Side-chain replacements in a minibinder against a cyclic nucleotide-binding protein

The starting design was a 67-residue minibinder that laid its first and third helices against a largely helical surface of its target, a cyclic nucleotide-binding domain-containing protein from Oceanospirillales. All structures and binding outcomes described here were computed predictions, with nothing measured experimentally.

Target sequence: MPENIPIHRLKDMPVFGGLRDDVVKQILEGSHYVEREAGEPFFLEGERGDSSFIVETGSAALFKLGESGQSHQIRSFLPGECFGAMALLGVYPRSGVVKALEPCRAVEIKADQLFTMYQADPEQYLLMFMNMARDLSRRLRDTDDQLVVCLDERIHAE

Starting design: MSEPSPEFLRAAFEIIVYAFTEQDDEEEIIESIEEFLSSKYDTPESKKFLKLLKKVFKKYYFSDDES

Modelled complex:
Amino acid sequence: MPENIPIHRLKDMPVFGGLRDDVVKQILEGSHYVEREAGEPFFLEGERGDSSFIVETGSAALFKLGESGQSHQIRSFLPGECFGAMALLGVYPRSGVVKALEPCRAVEIKADQLFTMYQADPEQYLLMFMNMARDLSRRLRDTDDQLVVCLDERIHAE
Amino acid sequence: MSEPSPEFLRAAFEIIVYAFTEQDDEEEIIESIEEFLSSKYDTPESKKFLKLLKKVFKKYYFSDDES
């Protein structure tokens, strides 16, 4: 059952930063674990999803098909990181495939649960929204930094 | 209790991500979010959300040491 995770461990995850313990408990009471072996999908491209996932252990990644039919890894998700975040705002078609890279356990959070709790304590849930947005922004900056390194290497390697 | 539409919440999340990515200054981040959402959504629900967003931003992210 999803209640095995200590609250203090979850509060260390970026997505829960600054949230009160009673709010985190309410989220977890409406959530459950999803486990996947390496290569197993959490969801497929085009599926209508109403869930977001927070990685507890292991790792996952977003993949998209190229024109050649080759699958490309676009972004990875480590413990404490969230994927499928747009589903928190309602049903949203998945933009790609998210699969486990190794044995992966994630907490699945339904949009309806978070919307109900938004009505009860909007400040706390907005803080969660902002934590998720900042986490995604940080990952975009990391990707940009990696791109700059690659571009510099190409220029200097001639 | 009145709620923003799912469409508004989706737009808000997206612009918050872009604002954090493109800007480091609290006022610039808040202004970017407010400008975008206010230009597209002008409802009591969106105005209430923006007021709350500013409060959360100041309280948890960019609060200054005032003492």

From the binder's first helix, Phe13 sat among the target's Met86, Leu89, Phe129, Met132 and Ala133. The third helix covered target Leu126, Leu127 and Met130, and salt bridges reached target Glu123 and Arg141. Each trial altered the best design so far, called the parent sequence.

The first trial made L9E/F57D/Y61W. Leu9 had rested on target Phe115, Phe57 and Tyr61 on target Met130, and Tyr61 had also hydrogen-bonded to target Asn131. The calculation strongly disfavored the set, and no reliable binding arrangement emerged. Placing carboxylates against nonpolar surface was a plausible cause.

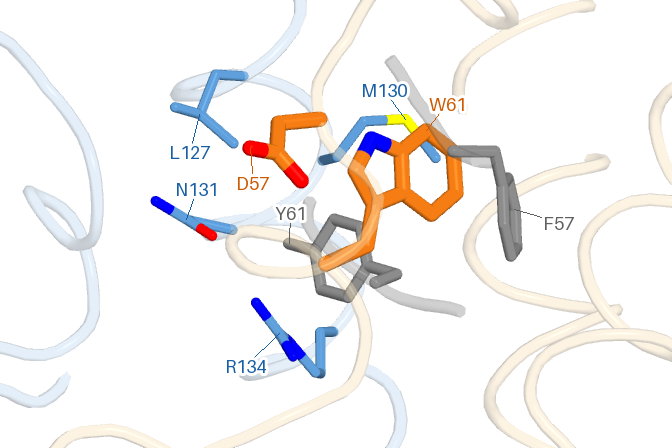
Y61W and F57D near target Met130 and Asn131, with old side chains gray, new ones orange and target residues blue. These views use one predicted model apiece and draw its polar contacts as dashes; the text goes by what most predictions agree on, which may be fewer bonds.

Trial 2 made L9Y alone, replacing the leucine against target Phe115. Predicted affinity was lower. Tyrosine only grazed target Tyr118 and Phe129, and binder Pro4 lost its contact with Tyr118, suggesting that the larger, rigid side chain fitted poorly.

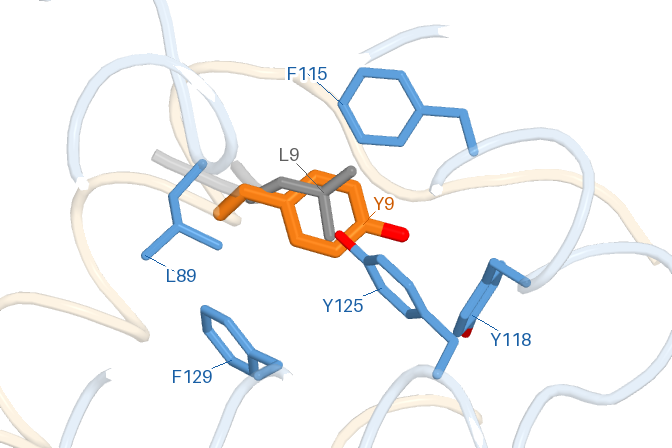
L9Y with target Phe115, Tyr118 and Phe129.

In trial 3, F13L/L53W/Y61T replaced Phe13 in its hydrophobic pocket, Leu53 on target Leu126 and Met130, and the hydrogen-bonding Tyr61. Predicted binding was essentially unchanged, and the parent stayed. Leu13 kept most of the pocket contacts, while Trp53 made only glancing contact and Thr61 none that persisted. A branched hydrocarbon could apparently stand in for the ring at 13.

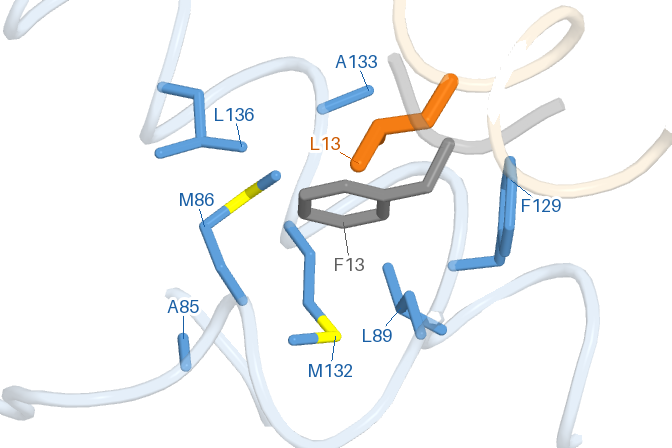
F13L with target Met86, Leu89, Phe129 and Leu136.

Trial 4 combined P6I/F13M/F49Y. Pro6 had brushed target Leu89, Phe13 had occupied the pocket, and Phe49 had lain on target Leu126. The variant was predicted to bind much worse. Tyr49 kept its partner and Ile6 had none, while Met13 missed target Met86 and Met132. A less well filled pocket may have contributed.

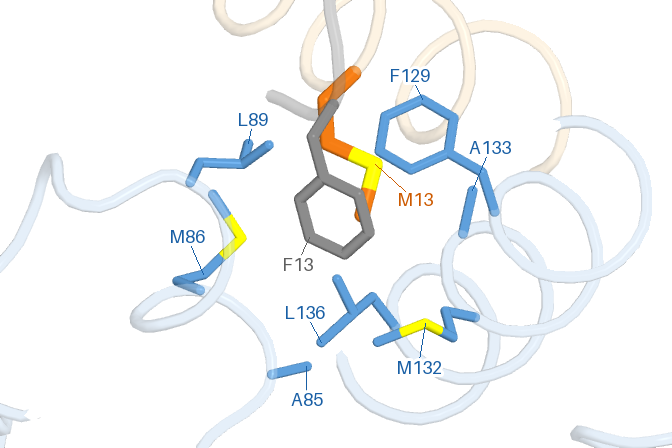
F13M with target Met86, Leu89, Phe129 and Met132.

Trial 5, E3K, reversed the charge of a residue that touched target Phe115 and hydrogen-bonded to target Gln119. The calculation showed no real preference, so Glu3 remained. Lysine gave up the bond but lay against Phe115 and target Tyr118, perhaps an even exchange.

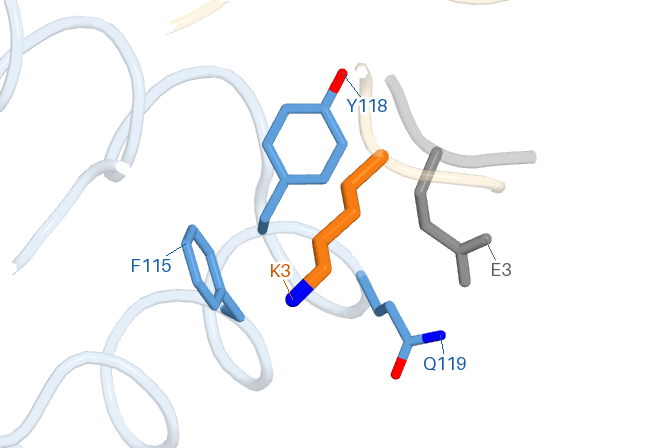
E3K with target Phe115, Tyr118 and Gln119.

Trial 6 made L53F, where leucine had contacted target Leu126 and Met130. Predicted affinity was higher, and this became the parent sequence. Phe53 packed against Met130 alone, so the contacts did not explain the gain, although aromatic rings often pair well with methionine.

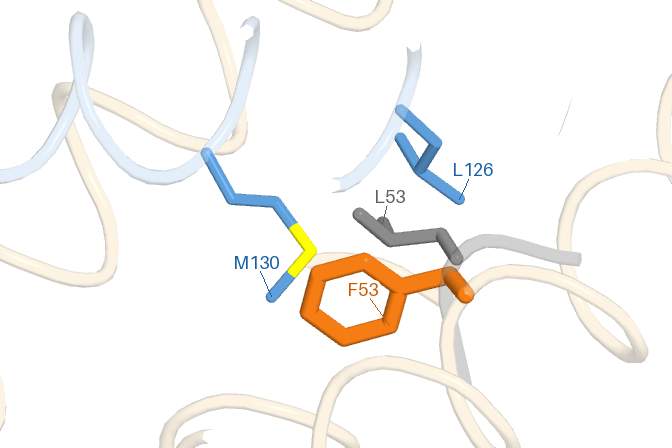
L53F with target Leu126 and Met130.

Trial 7 introduced P6R/I16T/S67N. In this parent Pro6 touched target Phe115, Ile16 touched target Ala133, and Ser67 had no steady partner. The calculation favored the combination, which was carried forward. Arg6 and Thr16 kept those contacts and Asn67 stayed free. Binder Phe53 now reached target Phe129, and the backbone of binder Phe20 and Thr21 bonded to target Ser137, suggesting better overall seating that no single replacement could claim.

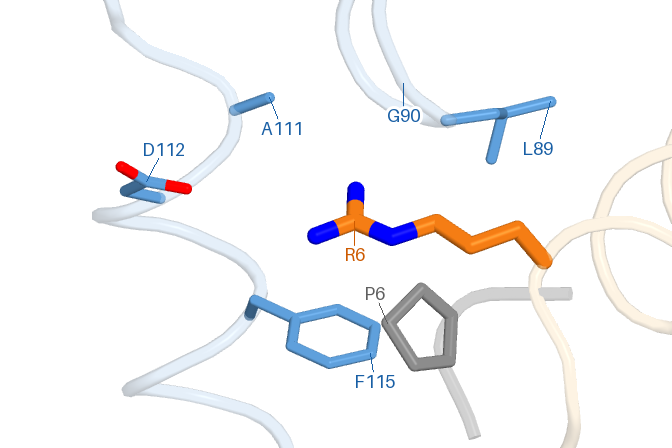
P6R with target Asp112 and Phe115.

In trial 8, L9M/Q23D/F53L replaced Leu9 on target Phe115, Gln23 at the fringe of target Arg141, and Phe53 on target Phe129 and Met130. The design was predicted to bind worse. Met9 added target Tyr125, Asp23 found no partner, and Leu53 kept both of its neighbors, but binder Val56 lost Met130. The result agreed with the earlier preference for phenylalanine at 53.

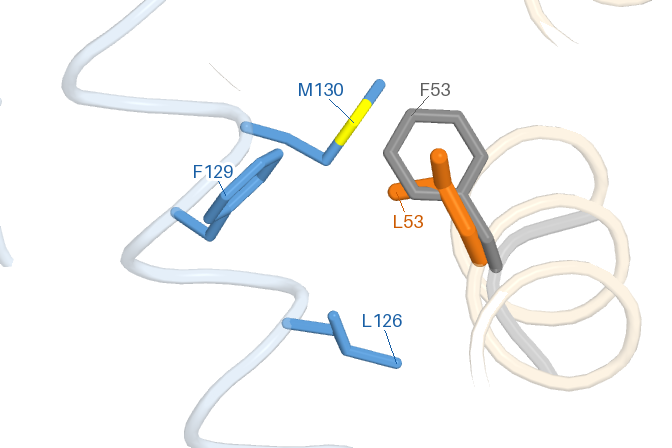
F53L with target Leu126, Phe129 and Met130.

Trial 9 made S2G/Y61F/E66F. Ser2 and Glu66 had no lasting target contacts, whereas Tyr61 packed against target Met130 and Arg134 and hydrogen-bonded to target Asn131. Predicted affinity rose, and all three entered the parent sequence. Gly2 and Phe61 were unengaged, but Phe66 lay against Arg134, its backbone bonding to Arg134 and target Arg138. Binder Arg6 also formed a salt bridge with target Asp112. The newly anchored tail may have outweighed the lost tyrosine contacts.

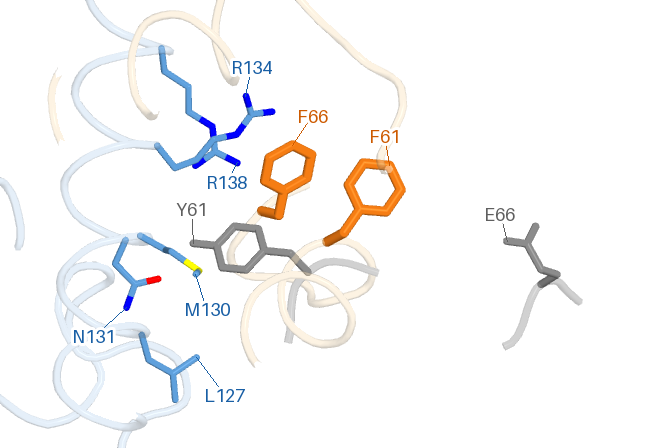
Y61F and E66F with target Asn131, Arg134 and Arg138.

Trial 10, G2E/R6P/F66E, replaced the free Gly2, Arg6 on target Asp112 and Phe115, and Phe66 on target Arg134. It was disfavored by the calculation. Neither glutamate held the target, and Pro6 only skimmed target Leu89. Losing attachments at both ends of the binder was the likely cost.

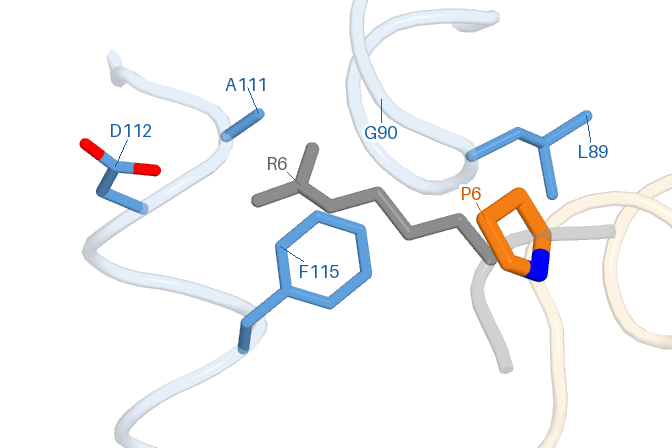
R6P with target Leu89, Asp112 and Phe115.

Trial 11 made only F66K, removing the ring that lay on target Arg134. Predicted affinity fell. Lys66 had no stable contact, and the backbone bonds to Arg134 and target Arg138 disappeared. Since oppositely charged glutamate had also stayed unattached, the ring probably mattered more than charge, perhaps by lying against the arginine side chain.

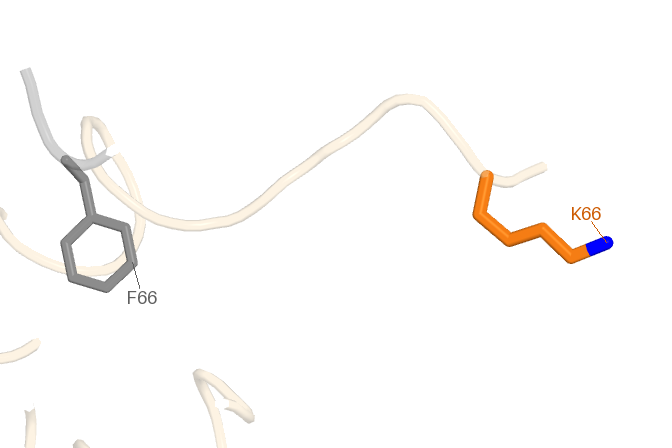
F66K, with the old binder laid onto the new pose and no target residue near enough to draw.

Trial 12 combined P4Q/F20Y/F49M. Pro4 had touched target Tyr118, Phe20 target Met130, Ala133 and Arg134, and Phe49 target Tyr118, Leu126 and Phe129. Predicted binding was far worse. Gln4 disengaged, Met49 retained only Tyr118, and Tyr20 lost Ala133 and some backbone bonds. Nonpolar packing had thinned in several places, any of which could have been responsible.

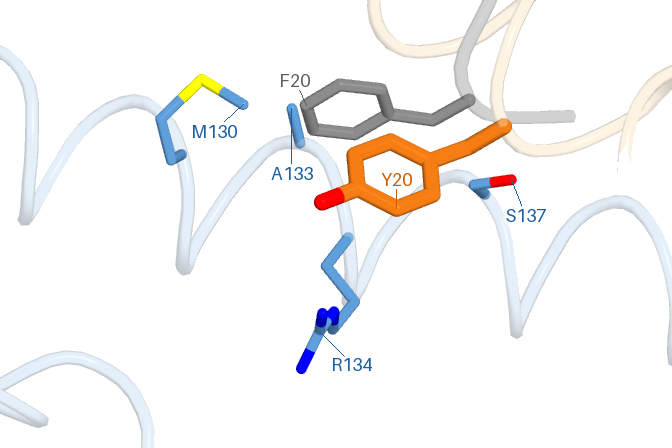
F20Y with target Met130, Ala133, Arg134 and Ser137.

In trial 13, E3K/F53K/D65P replaced Glu3 on target Gln119, Phe53 on target Phe129 and Met130, and Asp65 on target Gly17. Predicted affinity was much lower. Lys3 moved to target Phe115, Pro65 made only faint contacts, and Lys53 lay against target Leu126 and Phe129. E3K alone had been neutral in an earlier parent, so the charge on hydrophobic surface at 53 was a likelier cause, though the proline could also have hurt.

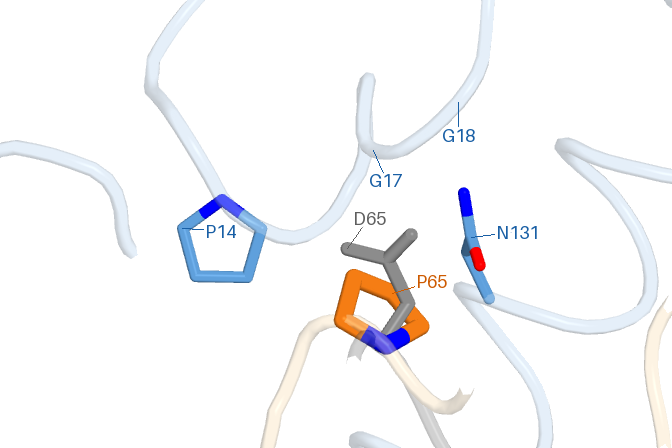
D65P with target Pro14, Gly17 and Asn131.

Trial 14 made F13S/L52F/V56T, changing the pocket residue Phe13, Leu52 on target Pro122, Glu123 and Leu126, and Val56 on the adjoining patch through target Met130. The calculation heavily disfavored it. The binder shifted, with Ser13 bonding to target Tyr125, Phe52 keeping only Pro122, and Thr56 remaining on the patch. A small polar residue presumably could not fill the pocket.

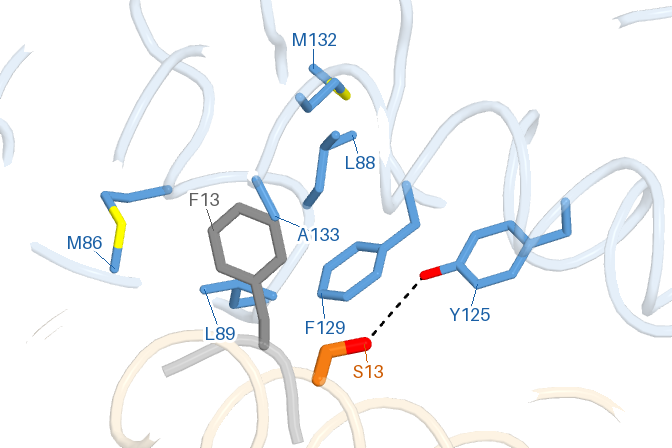
F13S with target Met86, Leu89, Tyr125 and Phe129.

Trial 15 introduced A12G/E14K/F20L. Ala12 had grazed target Phe129, Glu14 had hydrogen-bonded to target Tyr92, and Phe20 had lain across target Met130, Ala133 and Arg134. The variant was predicted to bind far worse. Lys14 lost the bond, and Leu20 lost Met130 along with its backbone hydrogen bonds. Gly12 still grazed Phe129 but may have loosened the helix.

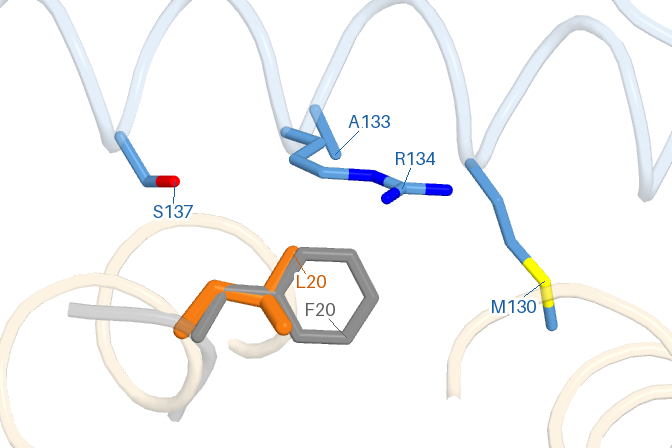
F20L with target Met130, Ala133, Arg134 and Ser137.

Trial 16, T21D, replaced a threonine hydrogen-bonded to target Ser137 and, through its backbone, to target Arg141. Predicted affinity hardly moved, and threonine was retained. Asp21 formed a salt bridge with Arg141 but lost the Ser137 bonds and approached target Asp144, so the effects may have canceled.

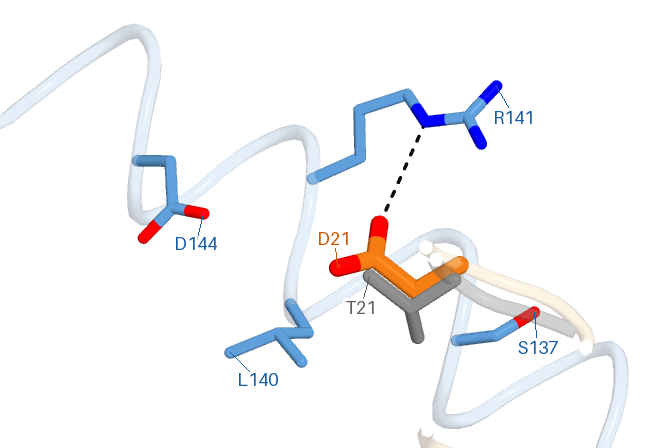
T21D with target Ser137, Arg141 and Asp144.

Trial 17 made V17G/D24E/Y60W. Val17 had packed against target Ala133 and Leu136, Asp24 had paired with target Arg141, and Tyr60 had bonded to target Met130 and Asn131. Predicted binding worsened. Gly17 scarcely reached the surface, Glu24 lost the salt bridge despite its unchanged charge, and Trp60 kept a bond to Asn131 but none to the target backbone. Each loss could have contributed.

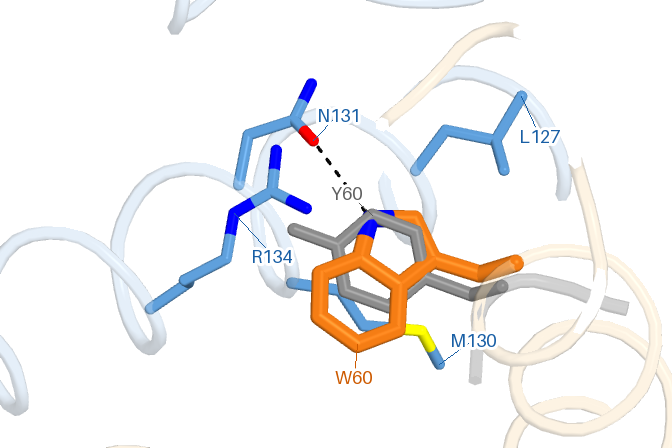
Y60W with target Leu127, Met130, Asn131 and Arg134.

In trial 18, A12L/F57M/F66V replaced Ala12 near target Phe129, Phe57 on target Met130, and Phe66 on target Arg134. The calculation disfavored the set. Leu12 packed against Phe129, but binder Thr16, Phe49 and Phe53 lost that contact, possibly through crowding. Met57 kept Met130, while Val66 detached, suggesting that hydrophobicity alone did not hold the tail.

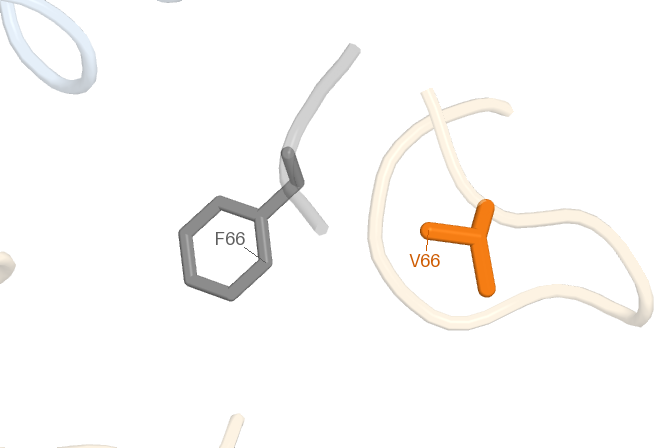
F66V, with the old binder superimposed on the new pose and no target residue within drawing range.

The best design was therefore that of trial 9, carrying S2G/P6R/I16T/L53F/Y61F/E66F/S67N. It was predicted to bind far better than the starting design, with a confidently modelled interface.

Final design: MGEPSREFLRAAFEITVYAFTEQDDEEEIIESIEEFLSSKYDTPESKKFLKLFKKVFKKYFFSDDFN

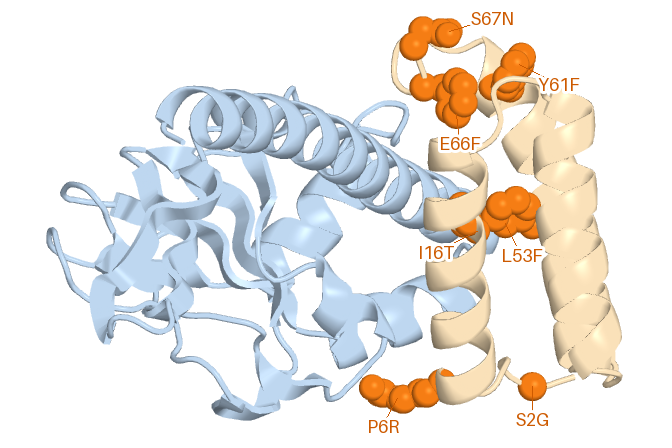
The final complex, with the target pale blue, the binder pale orange and side chains that differ from the start as orange spheres.

Overall, the predictions favored a binder that covered the target's nonpolar surface closely. Binder position 13 suited phenylalanine, or possibly leucine, in the pocket around target Leu89 and Phe129. Phenylalanines at binder positions 20, 49, 53 and 57, supported by Leu9, Val17, Leu52 and Val56, covered the stretch from target Phe115 to Leu136. Single replacements supported leucine over tyrosine at 9, phenylalanine over leucine at 53, and phenylalanine over lysine at 66, beside target Arg134.

Around this core, the favored design paired binder Arg6 with target Asp112, Glu14 with target Tyr92, Asp24 with target Arg141, Lys55 with target Glu123, and Tyr60 with target Asn131, while binder positions 3 and 21 tolerated a change of charge. Mostly on the evidence of combined replacements, the predictions argued against charges on the hydrophobic face, small or polar residues in the pocket, and glycine in the first helix.